# Substitutions in a minibinder against a bacterial lysozyme

Our target is a lysozyme from Pseudomonadota, or possibly one domain of it: MARILSQSDFNDVNVKAFLKLLRYCEHGKEDDGVYYVVYGGDRFTDTKEHPHIVVYDKSDKAKKHPHTPAGAYQITYSTWVGAKKLGVVSDFTPLQQDKLAVWIIASQDALDDVKAGHLEVAYGKLKGQWSSLPGASQSHVSAADAKARFDRYVAEYSKK

Our starting design is a 64-residue minibinder: MGEDDYDLIITILEKMLEEVENGKDKEEVLKKYLKKFKKKYKKYEGNKEEMEKALKLFFKAKVN

Predicted complex (target, then binder):
């Protein structure tokens, strides 16, 4: 059974910093507009549920590989529907996207590693869920850049 | 993925969890059922890779 999450898990400075780093790895930017982006770059506005907008890469002429990632953590529709049925989330607002991301981290047994700032261990456990992480198959962020960003985010969240 | 897809995931997940409770190795159970999913879900019109990702996620959520 996955760890039951508490408010202290969400308020943890290292967890907040890791979520911001993850958003940067997925989108290459730090602004909150990423919560409203569909795979491929289009936007959505209704956050009552995951948008379920199917996108095909231009190279996929036969349309064999539909893509549904959406929002700050590029959550697929299958993942969101399952999480909603389990009572983990109730909609697709930014807060619920964050909650779902933390739940995924915990489900992959990486939450304690994130809380401890053990980034390389966390990346190893999470690369199957987010291929943009340092060392993962579609990474665009070096481990050194990710570490520097993480440390800066920790300092930012520690002032609050 | 609609309600039918979720029902399929739950059905498969229940069988996987039963095997783990009976002493089977959780990694071998996962491999076995991912293979079975590919065979049973040949008519699935959505992204099979996304469904497999979801099945792995929910299995690990139950056994970790």
């Amino acid at each position: 059974m996955a760890r039951i999450l508490s408010q202290s898990d969400f308020n943890d400075v290292n967890v907040k910093a890791f979520l911001k780093l993850l958003r940067y790895c997925e989108h290459g930017k730090e602004d909150d507009g990423v919560y409203y982006v569909v795979y491929g770059g289009d936007r959505f506005t209704d956050t009552k549920e995951h948008p379920h907008i199917v996108v095909y890469d231009k190279s996929d002429k036969a349309k064999k590989h539909p893509h549904t990632p959406a929002g700050a953590y590029q959550i697929t529709y299958s993942t969101w529907v399952g999480a909603k049925k389990l009572g983990v989330v109730s909609d697709f607002t930014p807060l619920q996207q964050d909650k779902l991301a933390v739940w995924i981290i915990a489900s992959q047994d990486a939450l304690d590693d994130v809380k401890a700032g053990h980034l390389e261990v966390a990346y190893g456990k999470l690369k199957g869920q987010w291929s943009s992480l340092p060392g993962a198959s579609q990474s665009h962020v070096s481990a050194a850049d990710a570490k520097a960003r993480f440390d800066r985010y920790v300092a930012e969240y520690s002032k609050k | 993925m609609g309600e039918d897809d979720y029902d399929l995931i739950i059905t498969i997940l229940e069988k996987m969890l039963e095997e783990v409770e009976n002493g089977k190795d959780k990694e071998e159970v996962l491999k076995k059922y991912l293979k079975k999913f590919k065979k049973k879900y040949k008519k699935y019109e959505g992204n099979k890779e996304e469904m497999e990702k979801a099945l792995k996620l929910f299995f690990k959520a139950k056994v970790n």

The site includes the target's helical residues Y77 to L86, W103 to Q108, and Q129, along with a loop around H67 and the N-terminus. The binder lays helix 3 across this surface, presenting E50, K53, A54, L57, F58, A61 and K62, while E3 and Y6 on helix 1 meet the region around target K85.

Every structure and binding effect we discuss is predicted by computation, not measured. Each round alters the best design so far, which we call the baseline.

Round 1. Following F58A, the complex with the target is predicted to be much less stable. In the baseline, this helix 3 phenylalanine rests against target T79, G82, L86 and W103. With alanine, the binder cannot be placed reliably. A methyl group probably covers too little of that largely nonpolar patch.

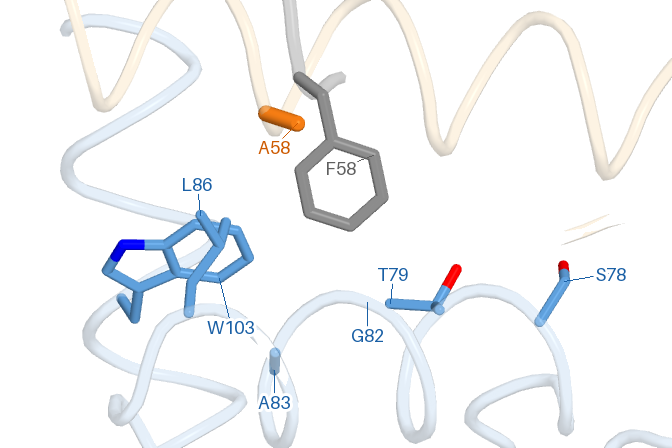
F58A near target T79, G82, L86 and W103, with the old side chain gray, the new one orange and target residues blue. Each close-up shows one of several predicted models, with close polar atoms joined by dashes; some don't hold up in repeat predictions, and the text doesn't count them.

Round 2. The L57Q form of the binder is expected to grip the target far less tightly. Binder L57 lies against target W103 and I104, whereas the glutamine variant finds no convincing position. We can infer that a polar amide, which must shed water to be buried, suits these hydrophobic neighbours poorly.

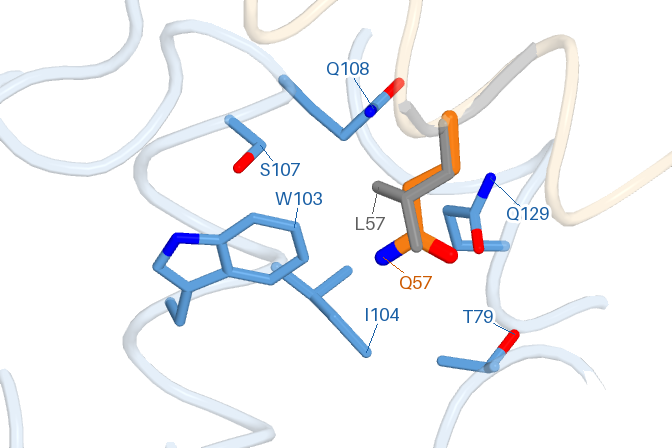
L57Q, overlaid on the baseline pose, near target W103 and I104.

Round 3. Together, E49Y and F58N are a large predicted loss for binding. Binder E49 only grazes target H65, while F58 covers the patch around target L86 and W103. The variant has no dependable binding geometry. Round 1 makes us suspect position 58, but we cannot separate the substitutions.

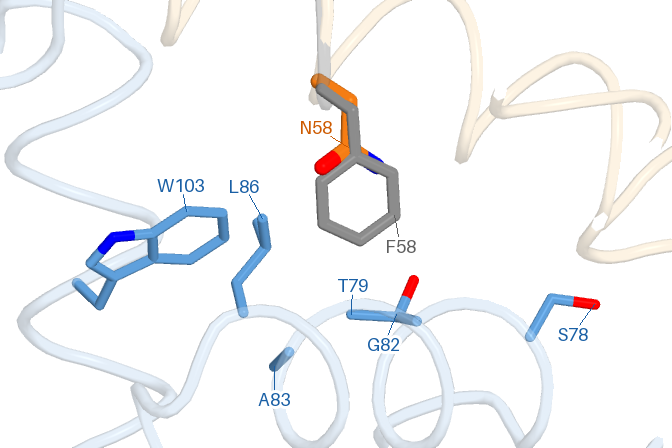
F58N, overlaid on the baseline pose, near target G82, L86 and W103.

Round 4. Following E50Q and V63T, the modelled complex is much less stable. Binder E50 nestles against target H67, T68 and T76, hydrogen bonding to the backbone and side chain of T68. Binder V63 merely brushes target M1. The variant's placement is uncertain. Exchanging a carboxylate for an amide could weaken those hydrogen bonds, though V63T may also contribute.

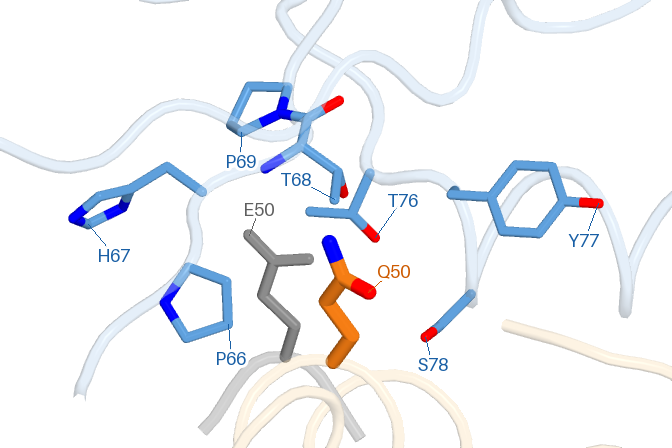
E50Q, overlaid on the baseline pose, near target H67, T68 and T76.

Round 5. The F58T form is predicted to grip the target less tightly. The ring's contacts with target T79, G82, L86 and W103 give way to no clear arrangement. Threonine is small, partly polar and a modest helix former, any of which could count against it.

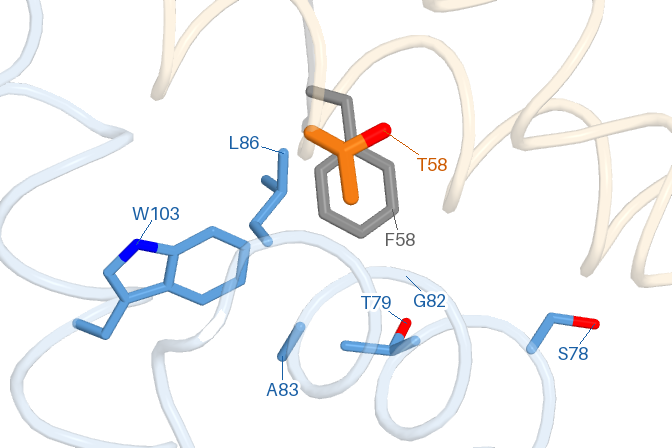
F58T beside target T79, G82, L86 and W103.

Round 6. E49P is computed to be roughly binding-neutral. The glutamate only skims target H65, and the proline makes no lasting contact, so there seems little to lose. Proline often disrupts helices, but may be tolerated this near the beginning of helix 3. We keep the starting design as our baseline.

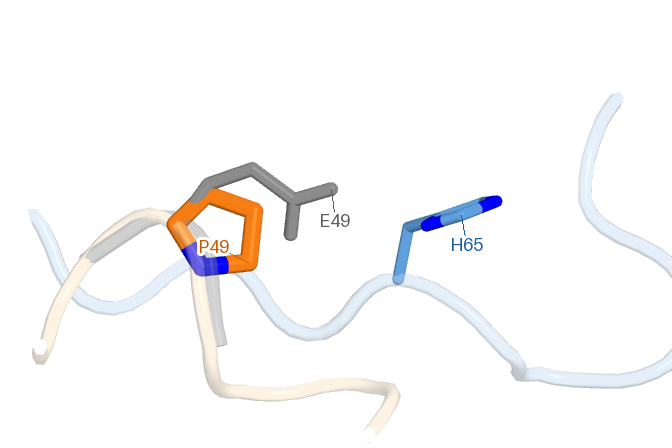
E49P beside target H65.

Round 7. Following A54R, the complex is expected to be far less stable. Binder A54 sits directly against target S78, and with arginine there we get no trustworthy placement. The likely trouble is space: where helices approach closely, a methyl group fits and a long, charged side chain may not.

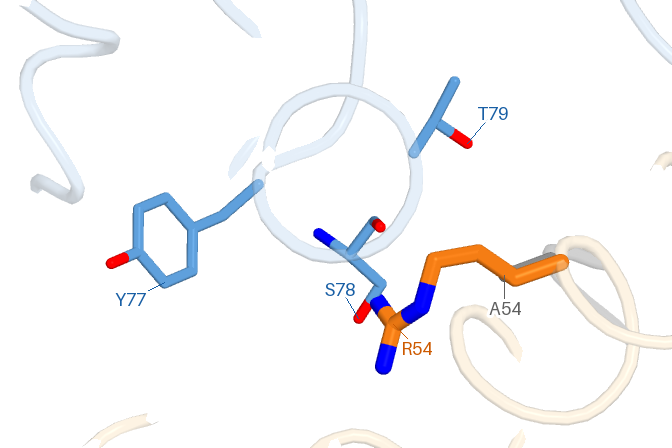
A54R, overlaid on the baseline pose, near target Y77, S78 and T79.

Round 8. The E50T form, as modelled, grips the target less tightly. Here position 50 changes alone, and the glutamate's hydrogen bonds to target T68 give way to an unresolved interface. Threonine can hydrogen bond too, but it is uncharged and probably too short to reach the same partners.

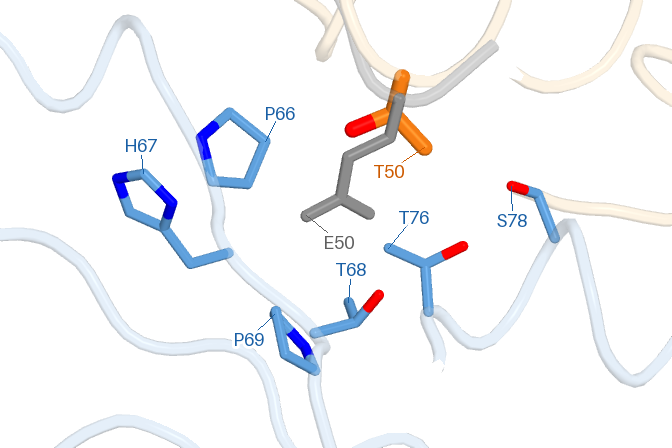
E50T beside target H67, T68 and T76.

Round 9. E49S with E50Y is a large computed loss for binding. The baseline has a glancing contact from E49 to target H65 and hydrogen bonds from E50 to target T68; the variant has no well-defined fit. A bulky tyrosine seems a poor substitute for that bonded carboxylate, although this round does not isolate it.

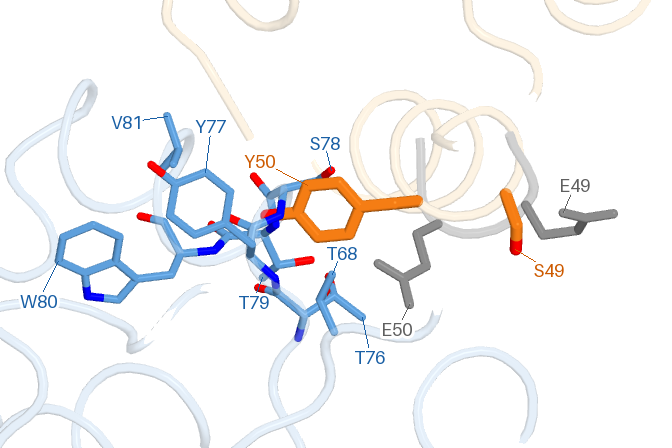
E50Y and E49S, overlaid on the baseline pose, with target T68, T76, Y77 and S78.

Round 10. Following E50V, the predicted complex is much less stable. Valine's side chain cannot hydrogen bond to target T68 as the glutamate does, and the binder's position becomes uncertain. This loop appears to need a polar partner with some reach.

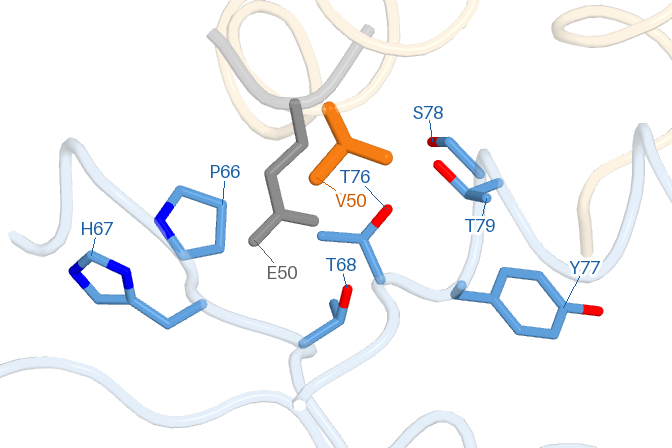
E50V, overlaid on the baseline pose, near target H67, T68 and T76.

Round 11. The form carrying K53N and L57I is predicted to grip the target more tightly. Binder K53 leans on target Q129 and hydrogen bonds to its backbone, while N53 bonds to its side chain instead. Binder I57 keeps leucine's contacts with target W103 and I104. The benefit could come from the new hydrogen bond, the differently branched hydrophobe, or both. Both substitutions enter the baseline.

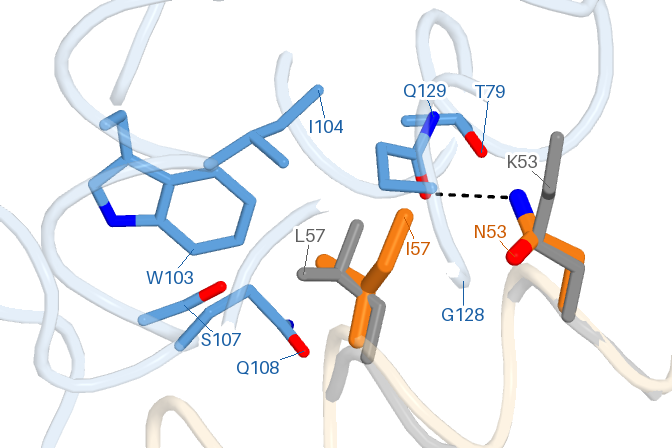
L57I and K53N beside target W103, I104 and Q129.

Round 12. K62L is a predicted loss for binding. In the new baseline, K62, near the end of helix 3, rests against target M1. Leucine makes only faint contact with target M1 and A2. Lysine's long, flexible chain may adapt better to the target's N-terminus.

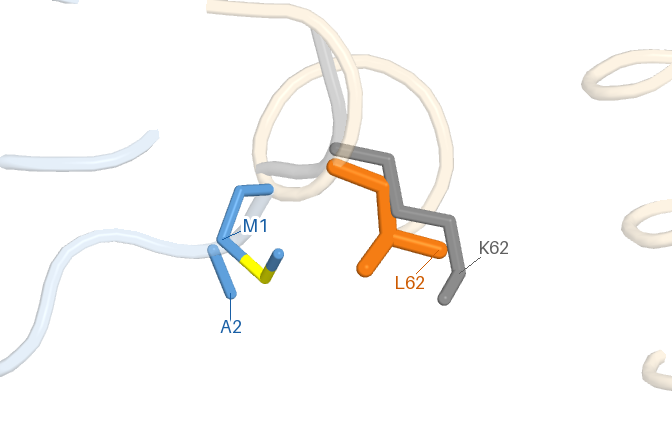
K62L beside target M1 and A2.

Round 13. Following K62P, the complex is computed to be far less stable. Where the lysine meets target M1, the proline variant yields no credible binding mode. Proline lacks the backbone NH needed for helical hydrogen bonding, which plausibly matters more late in helix 3 than at position 49.

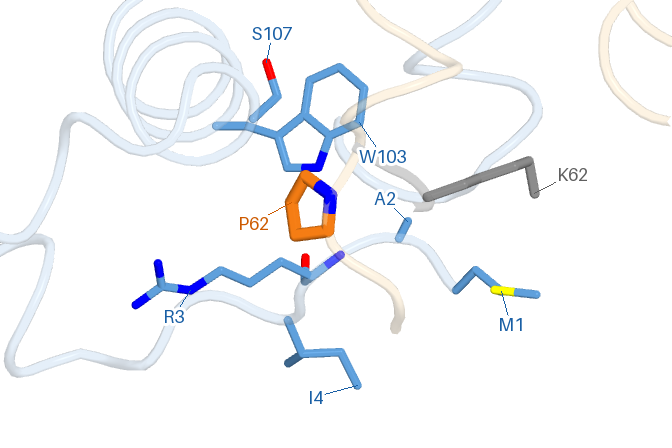
K62P, overlaid on the baseline pose, near target M1, A2 and R3.

Round 14. The K60R form is expected to grip the target more tightly. This helix 3 lysine hardly reaches target S107 and Q108, but arginine makes a hydrogen bond to Q108. The charge is unchanged, so the likely advantage is the reach and geometry of the guanidinium group. We carry R60 forward.

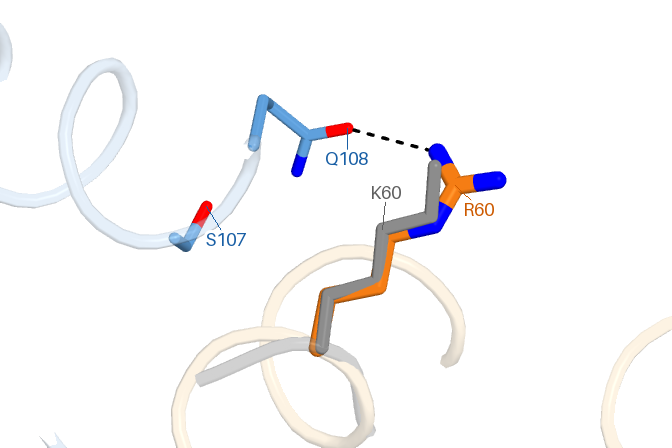
K60R beside target S107 and Q108.

Round 15. R60N is a large modelled loss for binding. Asparagine gives up the hydrogen bond to target Q108 and only brushes that residue and S107. Elsewhere, the salt bridge from binder E3 to target K85 disappears. Polarity alone seems insufficient at position 60 when the side chain is this short.

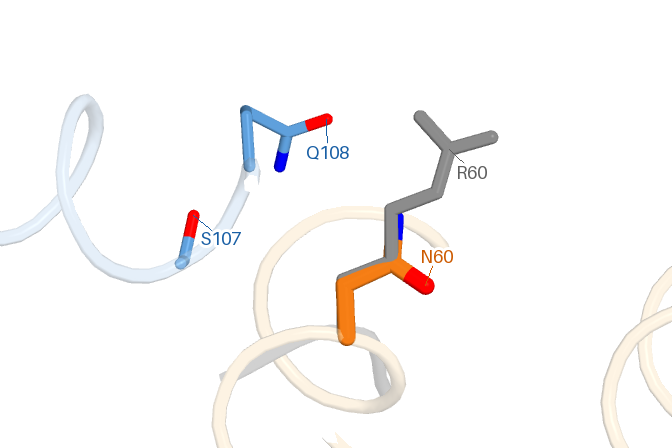
R60N beside target S107 and Q108.

Round 16. Following E50H, the complex is predicted to be much less stable. Glutamate's fit against target H67, T68 and T76 is replaced by no reliable arrangement. Histidine can accept a hydrogen bond, but its ring presumably cannot reproduce the shape and charge that a carboxylate offers T68.

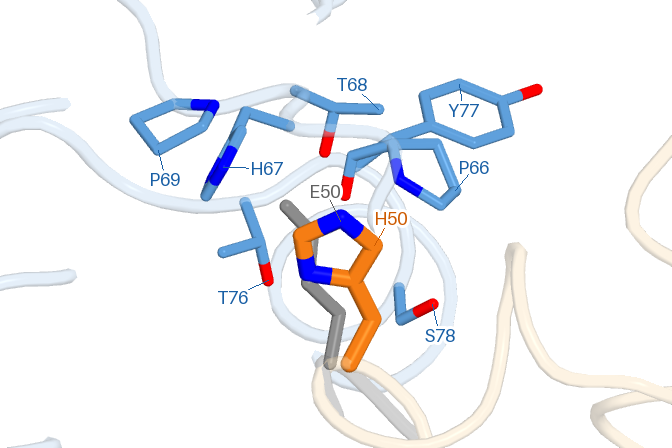
E50H, overlaid on the baseline pose, near target H67, T68 and T76.

Round 17. The K62W form is computed to grip the target less tightly. In the current baseline, the backbone of K62 hydrogen bonds to that of target A2. Tryptophan instead lies against target M1 and A2, and binder A61 gains contact with target S107. The added packing may not repay the lost hydrogen bond.

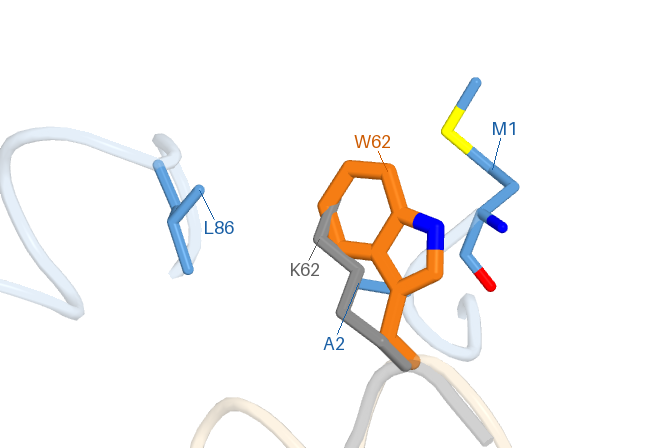
K62W beside target M1, A2 and L86.

Round 18. N64D is a large expected loss for binding. The binder's C-terminal asparagine hydrogen bonds to the backbone of target S107 and touches D109, whereas aspartate just grazes target M1. Binder I57 also loses contact with target T79, and R60 its bond to target Q108. Aspartate lacks the amide donor and may be repelled by D109, which could shift this end of the binder.

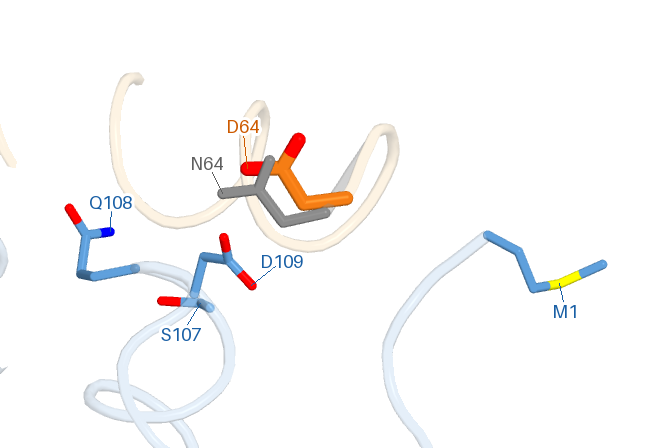
N64D with target M1, S107, Q108 and D109.

Round 19. Following F58L, the modelled complex is more stable. In the baseline, F58 contacts target T79, G82 and W103; leucine keeps G82 and W103 and trades T79 for L86. Helix 1 adjusts too: binder Y6 moves from target G82 and K85 to Y77, S78 and V81, and binder E3 loses its salt bridge to K85. Unlike alanine or threonine, leucine retains substantial hydrophobic bulk, and it may let the helices settle more comfortably. L58 joins the baseline.

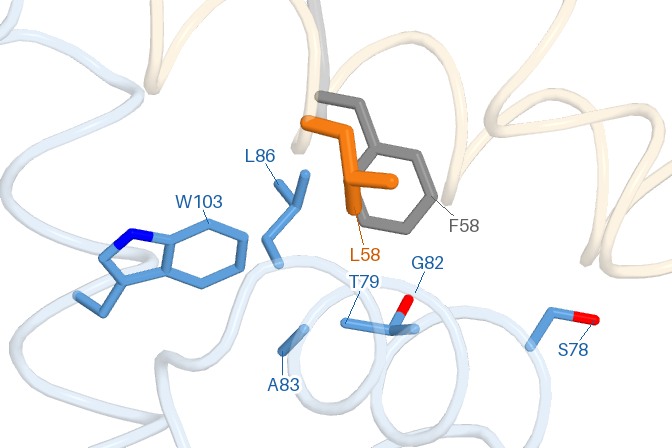
F58L beside target T79, G82, L86 and W103.

Our best design overall carries K53N, L57I, F58L and K60R, and is predicted to bind far better than the starting design: MGEDDYDLIITILEKMLEEVENGKDKEEVLKKYLKKFKKKYKKYEGNKEEMENALKILFRAKVN

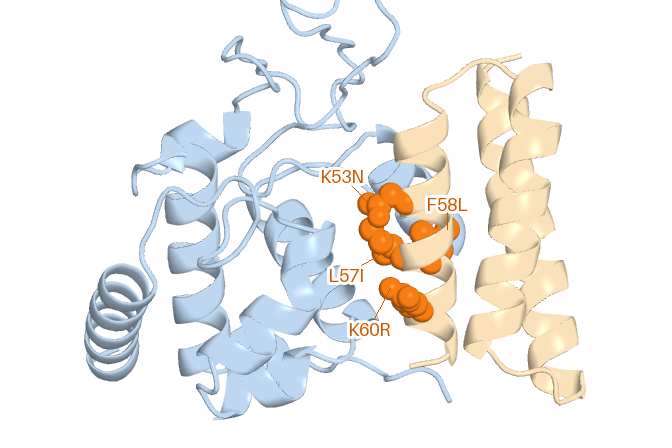
The whole final complex, with the target pale blue, the binder pale orange and the side chains that differ from the start as orange spheres.

So what does this target want from a binder? The predictions favor a helix with a hydrophobic centre. Binder I57 meets target W103 and I104, and L58 meets target G82, L86 and W103. Both positions appear to need sizeable nonpolar side chains, though not an aromatic ring. Beside them, a small residue such as A54 suits the close approach to target S78 and T79.

Around that centre, the predictions favor specific hydrogen bonds: glutamate at 50 for target T68, arginine at 60 for target Q108, and asparagine at 64 for the backbone of target S107. Asparagine at 53 bonds to target Q129, though its benefit is seen only together with I57. Lysine is preferred among the residues tried at 62, even though its partner varies and ends up being target L86.

The final interface, which is confidently modelled, also places binder Y6 against target Y77, S78 and V81, binder D7 in a salt bridge with target K85, binder I10 and L13 against target L86, and binder N47 against target P66. No round tests those positions.

The predictions argue against small or polar residues in the hydrophobic centre, a large charged residue at 54, replacing the carboxylate at 50, shortening the side chain at 60, proline late in helix 3, and an acidic side chain at 64.